# Minibinder replacements against a DUF2500 domain-containing protein

The target is a DUF2500 domain-containing protein from Bacillota, possibly a single domain of it. The site spans strands, helices and loops, and the binder is a helical minibinder of 78 residues.

Target sequence: MKRYTINRHEITNCNAKLIEKKCSDYYPMPGNVFEPQKVYELVFLKEDKSTVSLEVSAFEYNVVEVGWEGKLIYQGYELISFGNWIQQSKKGV

Starting binder: HPSKEELLEIMRMNLAPVITFAVLGKISFDEAEEEMLYIAKRYKKLKGVSKSDAQRVADEAFKVFEVLREIYEPLASQ

Predicted structure:
Amino acid sequence: MKRYTINRHEITNCNAKLIEKKCSDYYPMPGNVFEPQKVYELVFLKEDKSTVSLEVSAFEYNVVEVGWEGKLIYQGYELISFGNWIQQSKKGV
Amino acid sequence: HPSKEELLEIMRMNLAPVITFAVLGKISFDEAEEEMLYIAKRYKKLKGVSKSDAQRVADEAFKVFEVLREIYEPLASQ
Repeated sequence: MKRYTINRHEITNCNAKLIEKKCSDYYPMPGNVFEPQKVYELVFLKEDKSTVSLEVSAFEYNVVEVGWEGKLIYQGYELISFGNWIQQSKKGV
Repeated sequence: HPSKEELLEIMRMNLAPVITFAVLGKISFDEAEEEMLYIAKRYKKLKGVSKSDAQRVADEAFKVFEVLREIYEPLASQ
């Protein structure tokens, strides 16, 4: 039986500050992979002083800088959107 | 919580700069395509956003992407 996976985590919307960017290597064992895959994470400090670490793409990792503040939308461990209101454009949240 | 329309607008705003970076040569068109598919997959899984609405937004962006890819990618690959 084939099963489709949907992210079941609740969508969270809050203001946050990017406090850390992390990049590490992942070595997938199955298959013949000669190069490790990069794993990119962004760590955010939320308004309630808790932190959340979110997996992001290489593109998303490269377009943000530590110290930026903005509206953070995420689901589970996946980033949906991050940015200040100026950079997210006039149509965003 | 963001509305469906707000999420779709955010999706458009996340897709557009990826295309621009490919045209500017900051990333390859293969890398840009991979990122656009990643974004599309992310939005197709969200509650409150229908798969068809997310696909429509992705299709709009891919139409622009494919036009620019045809123009610029052959120049980058020489």

All structures and binding effects here are computed and would need experiments to confirm them. Each round modifies the incumbent, the best design so far. Residues belong to the binder unless identified as the target's.

## Round 1: Glu6→Val + Glu9→Tyr + Glu35→Trp + Tyr38→Gln

Glu35 hydrogen-bonds to target Ser57 and rests on target Phe59, Tyr38 leans on the same serine, and Glu6 and Glu9 lack steady contacts. For this variant, predicted affinity falls sharply relative to the starting binder. No reliable pose emerges. Tryptophan may be too bulky at position 35, but the replacements cannot be judged separately.

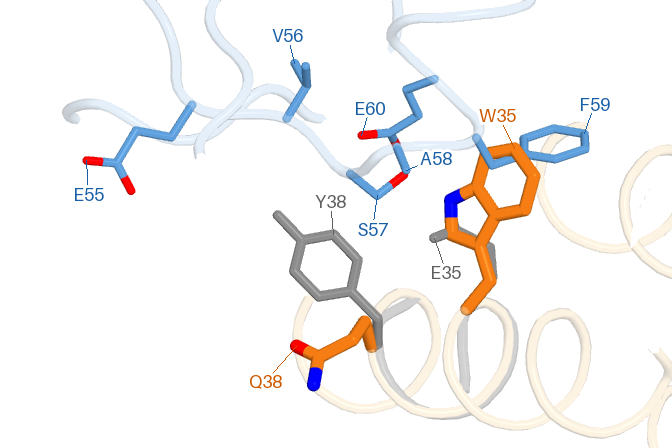
Tyr38→Gln + Glu35→Trp overlaid on the earlier pose, with old side chains gray, new ones orange and target Glu55 through Glu60 blue. In every panel, a dashed line is a polar contact in that particular model; the text counts only contacts that most of the models share.

## Round 2: Arg42→Met

Arg42 forms a salt bridge with target Glu60, hydrogen-bonds to the target Leu79 backbone and lies against target Leu79 and Ile80. Methionine is modeled here, and it appears to leave binding unaffected. Met42 only grazes the target, while Leu46 gains contact with target Gln75, perhaps offsetting the loss. Arg42 stays.

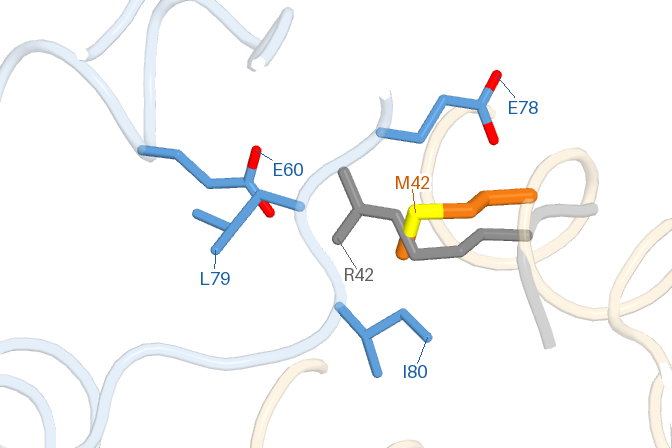
Arg42→Met beside target Glu60, Glu78, Leu79 and Ile80.

## Round 3: Glu9→Tyr + Lys45→Phe

Lys45 forms a salt bridge with target Glu78, and Glu9 has no steady partner. With both replaced, predicted binding comes out about equal to the incumbent's, and neither is kept. Phe45 meets target Tyr4 and bonds backbone to backbone with target Asn7, while Leu46 reaches target Gln75. These gains may balance the lost charge pair.

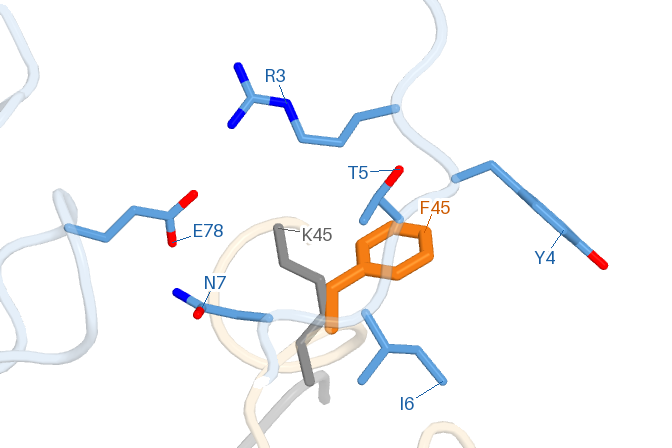
Lys45→Phe beside target Tyr4, Asn7 and Glu78.

## Round 4: Ile10→Phe + Pro17→Trp + Val18→Ser + Glu35→Gln

Val18 and Glu35 touch target Phe59, Ile10 brushes target Ile73 and Ser81, and Pro17 lacks steady contact. For this variant, predicted affinity drops far below the incumbent's. Its placement is uncertain. Polar serine may cover the target's aromatic ring poorly, and the new bulky residues may crowd the interface.

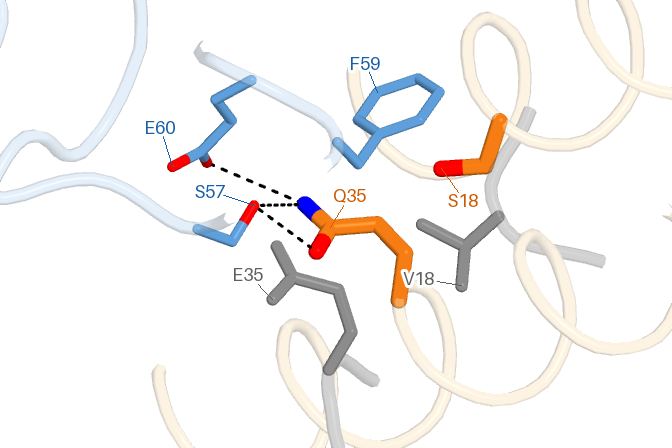
Glu35→Gln + Val18→Ser beside target Ser57, Phe59 and Glu60.

## Round 5: Glu6→Asp + Leu7→Trp + Glu35→Asp + Ile39→Leu

Of these, only Glu35 has steady contacts, touching target Ser57 and Phe59 near the like charge of target Glu60. The modeled combination appears to enhance binding, and it becomes the incumbent.

Asp35 keeps both contacts and adds hydrogen bonds to the backbone of target Ala58 and Phe59. Its shorter side chain probably places the carboxylate near backbone amides while easing repulsion. Trp7 covers target Ile11, Ile73 and Ile80, and Leu39 grazes target Ser57 and Glu60. Elsewhere, Pro17 gains contact with target Phe59 as Ile27 loses it, and the Lys45 backbone bonds to target Gln75. No single replacement can take the credit.

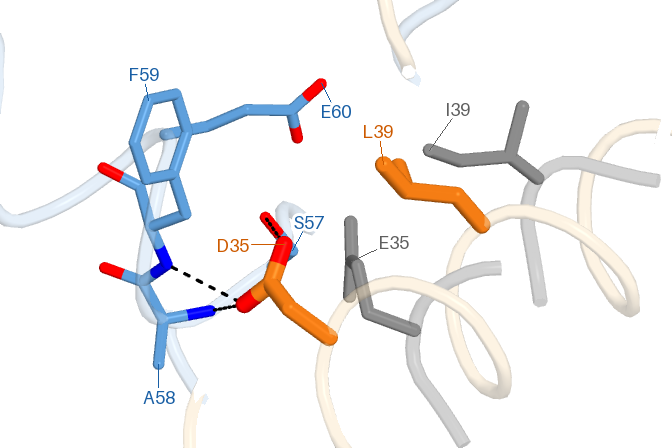
Glu35→Asp + Ile39→Leu beside target Ser57 through Glu60.

## Round 6: Phe21→Met

Phe21 sits against target Phe59 and Val63. With methionine, predicted binding comes out much weaker than the incumbent's. Met21 retains only target Phe59, Arg42 loses target Ile80, and Lys45 loses its bond to target Gln75. The ring probably spans this hydrophobic patch better than a flexible chain does.

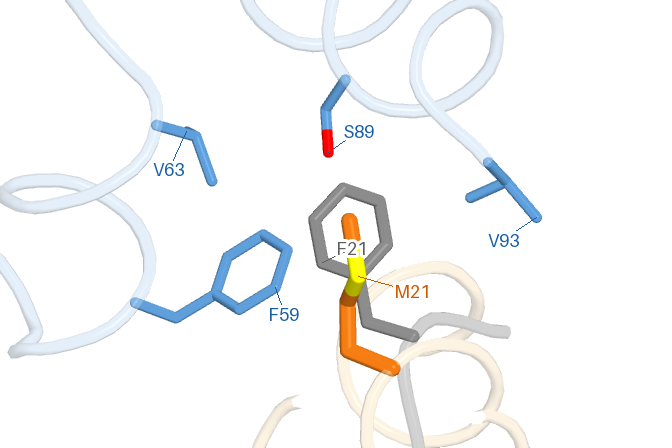
Phe21→Met beside target Phe59 and Val63.

## Round 7: Lys45→Arg

Lys45 pairs with target Glu78, and its backbone bonds to target Gln75. For the arginine variant, predicted affinity rises, making it the incumbent. The contacts are unchanged and do not explain the gain, though arginine's guanidinium may engage the carboxylate with better geometry.

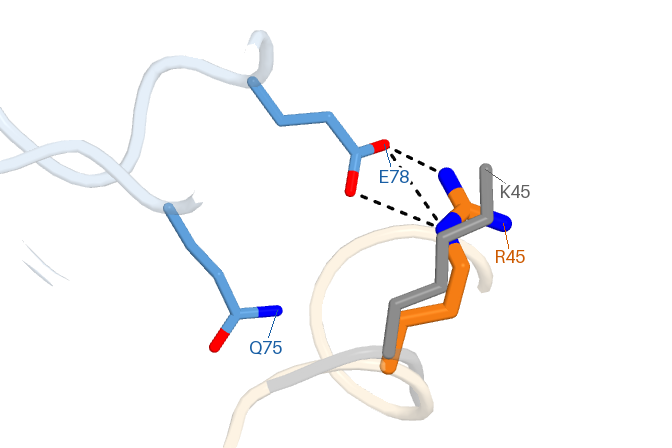
Lys45→Arg beside target Gln75 and Glu78.

## Round 8: Val23→Thr + Tyr38→His

Tyr38 lies against target Val56 and Ser57 and hydrogen-bonds to that valine's backbone; Val23 has no steady partner. The modeled pair appears to impair binding severely. His38 keeps only target Ser57, and Thr23 gains no contact. Histidine may be too short, although an effect of Thr23 on the fold remains possible.

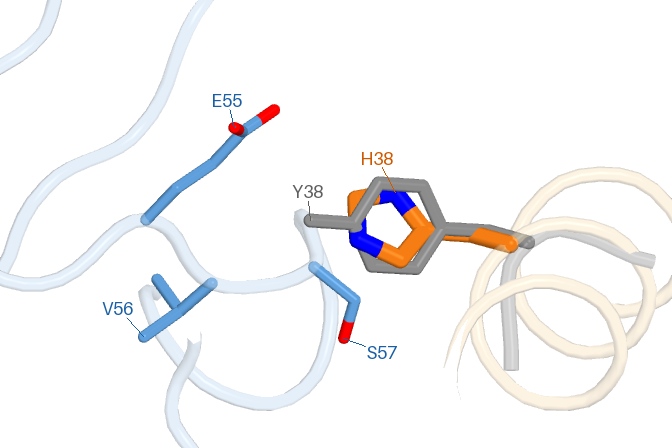
Tyr38→His beside target Glu55, Val56 and Ser57.

## Round 9: Asn14→Gln + Tyr38→Gln + Leu39→Lys + Arg42→Glu

Asn14, Tyr38 and Arg42 bond to the target backbone at Ile80, Val56 and Leu79 respectively, while Leu39 makes glancing contact. With these replacements, predicted binding comes out far weaker than the incumbent's. No dependable pose results. Disrupted hydrogen bonds and repulsion between Glu42 and target Glu60 are plausible causes.

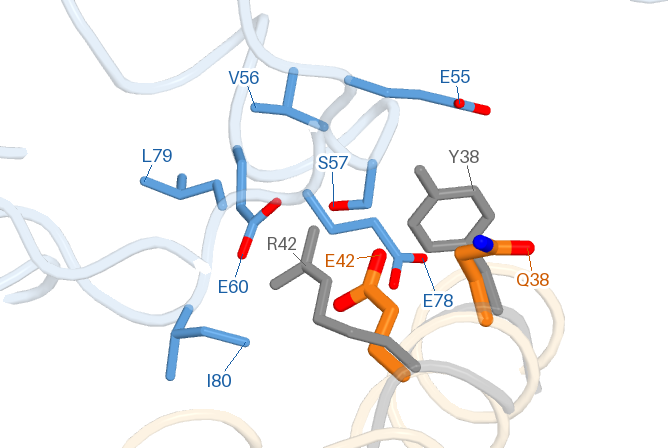
Arg42→Glu + Tyr38→Gln overlaid on the earlier pose, near target Val56, Glu60 and Leu79.

## Round 10: Tyr38→Glu

Tyr38 covers target Val56 and Ser57. For the glutamate variant, predicted affinity falls steeply relative to the incumbent. Glu38 retains only target Ser57, the binder shifts, and Arg45 and Lys47 lose their backbone bonds to target Gln75. This single replacement suggests that tyrosine helps seat the whole binder.

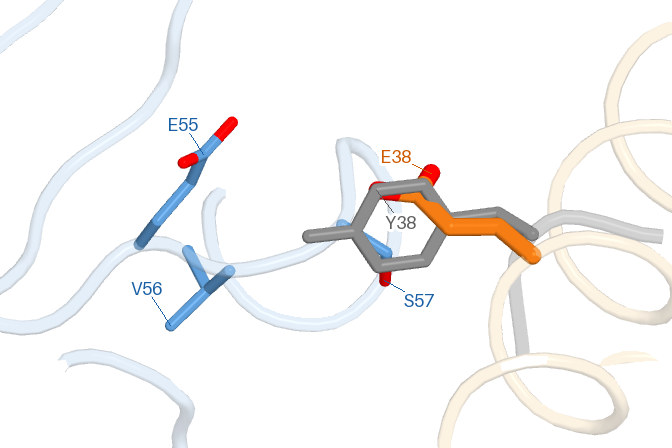
Tyr38→Glu beside target Glu55, Val56 and Ser57.

## Round 11: Trp7→Leu + Tyr43→Gly

Trp7 touches target Ile11, Ile73 and Ile80, while Tyr43 has no steady contact in the incumbent. This pair, as modeled, appears to enhance binding and is carried forward. Leu7 keeps only target Ile11, and Gly43 has no partner. Pro2, Ile10 and Leu39 settle against target Ile11, Ile80 and Ser57 respectively, while Arg42 leaves target Ile80. Less bulk at either position may let neighbors fit more closely.

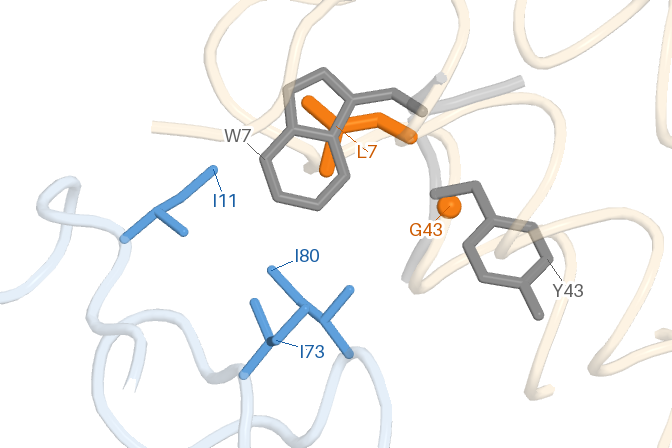
Trp7→Leu + Tyr43→Gly with target Ile11, Ile73 and Ile80.

## Round 12: Pro2→Tyr + Lys26→Arg + Asp35→Ile + Arg42→His

Pro2 touches target Ile11, Asp35 bonds to target Ser57 through Phe59, Arg42 pairs with target Glu60, and Lys26 lacks steady contact. With these replacements, computed binding comes out much weaker than the incumbent's. The binder cannot be placed reliably. Isoleucine's side chain cannot make aspartate's hydrogen bonds, which likely contributes.

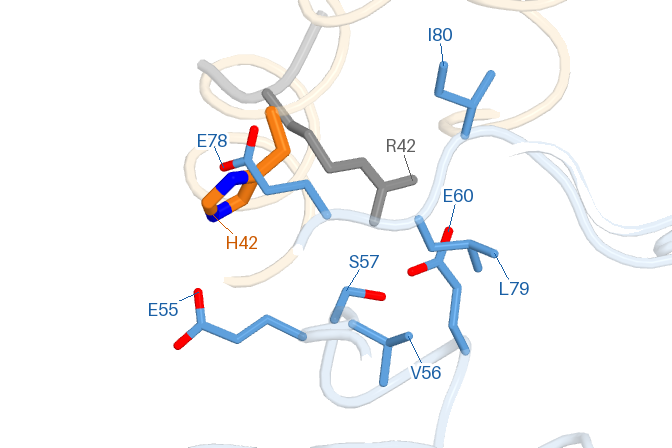
Arg42→His overlaid on the earlier pose, near target Glu60, Glu78 and Leu79.

## Round 13: Pro2→Leu + Asp6→Glu + Pro17→Gln + Asp35→Glu

Pro2 meets target Ile11, Pro17 and Asp35 meet target Phe59, and Asp6 has no steady partner. For this variant, predicted affinity stays level, so the incumbent remains. Glu35 loses the bonds to the target backbone and approaches target Glu60, while Leu2 moves to target Ile73. Gln17 bonds to the backbone of target Trp85 and Ile86, an area where Asn14, Thr20 and Phe21 also gain contacts. Gains and losses may cancel.

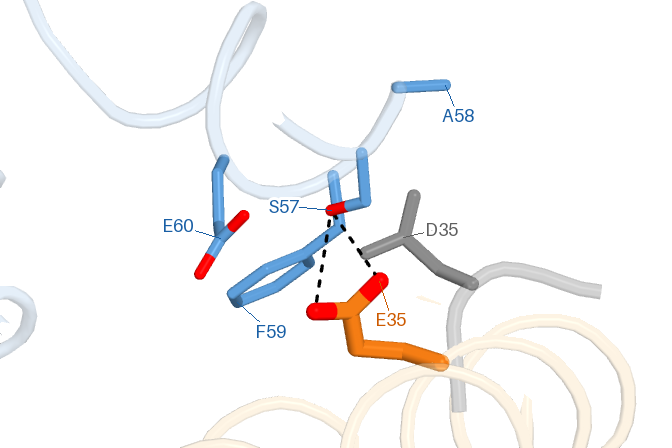
Asp35→Glu beside target Ser57 through Glu60.

## Round 14: Lys47→Ala

Lys47 bonds to target Gln75 through its backbone. Alanine is modeled here and appears to leave binding unaffected, so it is not adopted. The bond persists and Leu7 reaches target Ile80. The lysine side chain probably contributes little.

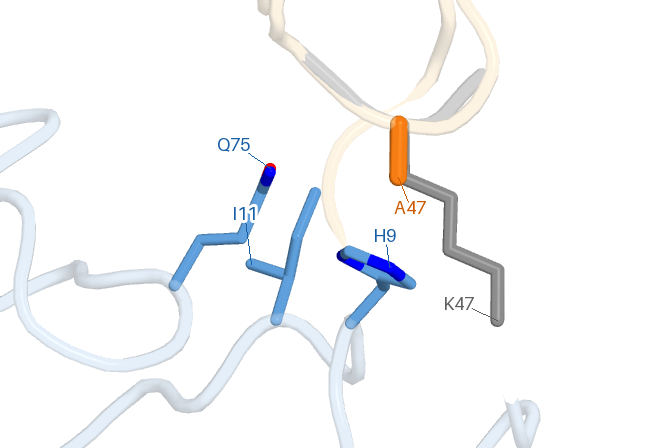
Lys47→Ala beside target His9, Ile11 and Gln75.

## Round 15: Tyr38→Glu + Lys47→Gly

Tyr38 rests on target Val56 and Ser57, and Lys47 bonds to target Gln75. With this pair, predicted binding comes out weaker than the incumbent's. Gly47 preserves its bond. Glu38 loses target Val56 and bonds to the target Ala58 backbone, while Asp35 loses its hydrogen bonds. The two carboxylates may compete for one spot.

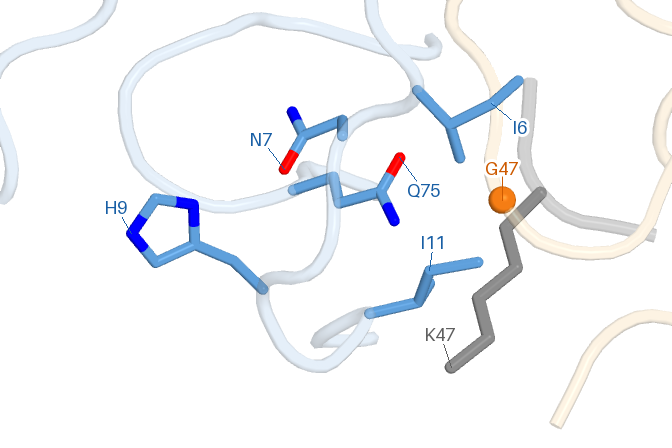
Lys47→Gly beside target Asn7, His9, Ile11 and Gln75.

## Round 16: Phe21→Val + Lys47→Tyr

Phe21 spans target Phe59 and Val63, while Lys47 contacts only target Gln75. For this variant, predicted affinity stays level, and the incumbent stands. Val21 loses target Val63, and Asp35 loses its bond to target Ser57. Tyr47, however, lies along target His9 through Ile11 and bonds to the target Arg8 backbone. It may be compensating, or valine may simply be tolerated better than methionine.

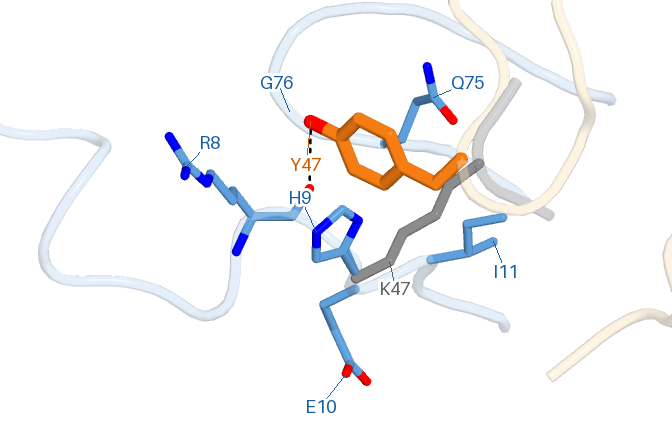
Lys47→Tyr beside target Arg8 through Ile11 and Gln75.

## Round 17: Asp35→Glu + Tyr38→Arg + Leu39→Ile + Leu46→Arg

Asp35, Tyr38 and Leu39 together line target Val56 through Phe59, and Leu46 touches target Ile80. The modeled set appears to impair binding greatly. Arg38 pairs with target Glu60 and Arg46 bonds to target Gln75, but Ile39 disengages, and the target Val56 contact and Asp35's bonds to the target backbone disappear. The new polar contacts seemingly cannot make up for the lost fit.

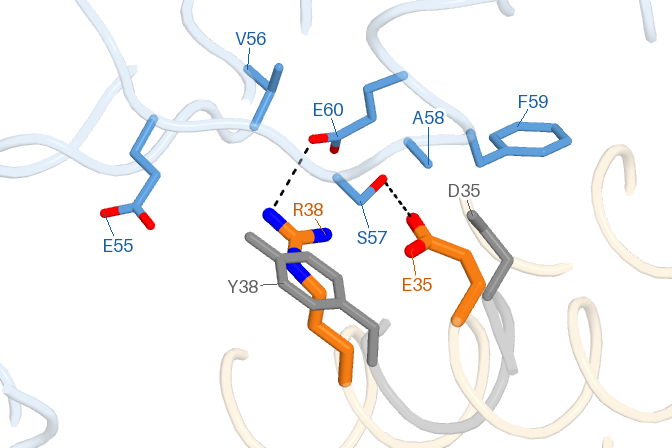
Asp35→Glu + Tyr38→Arg beside target Glu55 through Glu60.

## Round 18: Val18→Asp + Tyr38→Gln + Leu39→Pro + Arg42→Ser

Val18 touches target Phe59, Tyr38 and Leu39 meet target Ser57, and Arg42 pairs with target Glu60. With these replacements, predicted binding comes out far weaker than the incumbent's. No trustworthy pose appears. A charge against a hydrophobic surface and a proline within the second helix could both be costly.

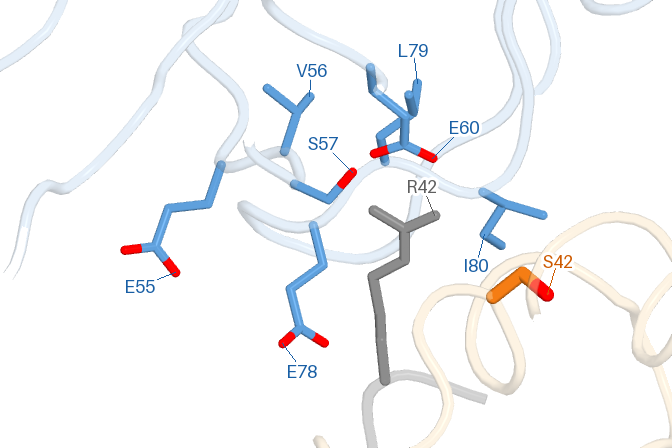
Arg42→Ser overlaid on the earlier pose, near target Glu60, Glu78 and Leu79.

## The final design and what the predictions favor

The best design is the round 11 variant, predicted to bind far better than the start. It carries Glu6→Asp + Glu35→Asp + Ile39→Leu + Tyr43→Gly + Lys45→Arg.

Final binder: HPSKEDLLEIMRMNLAPVITFAVLGKISFDEAEEDMLYLAKRGKRLKGVSKSDAQRVADEAFKVFEVLREIYEPLASQ

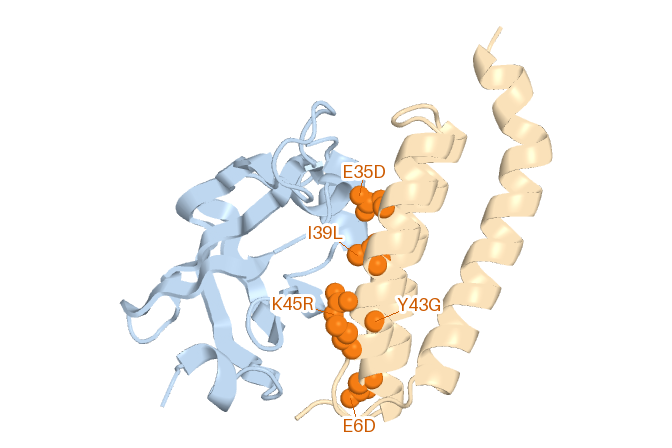
The final complex, with the target pale blue, the binder pale orange and side chains that differ from the start as orange spheres.

Single replacements give the clearest guidance. The predictions favor tyrosine at 38 against target Val56 and Ser57, arginine at 45 beside target Glu78, and phenylalanine over methionine at 21 against target Phe59 and Val63. Combined replacements also point to a short carboxylate at 35, where it can reach the target backbone.

Around these, the favored design places nonpolar Pro17 and Val18 on target Phe59, Pro2 and Leu7 on target Ile11, and Ile10 and Leu46 on target Ile80, with Asn14 supplying hydrogen bonds. Position 42 tolerates methionine despite losing its salt bridge, and position 47, which bonds through its backbone, tolerates alanine.

The predictions argue against an acid at 38, even when it finds a new hydrogen bond. They also disfavor combinations that make position 18 polar, put a bulky hydrophobic residue at 35, or replace several of positions 35, 38 and 42 at once.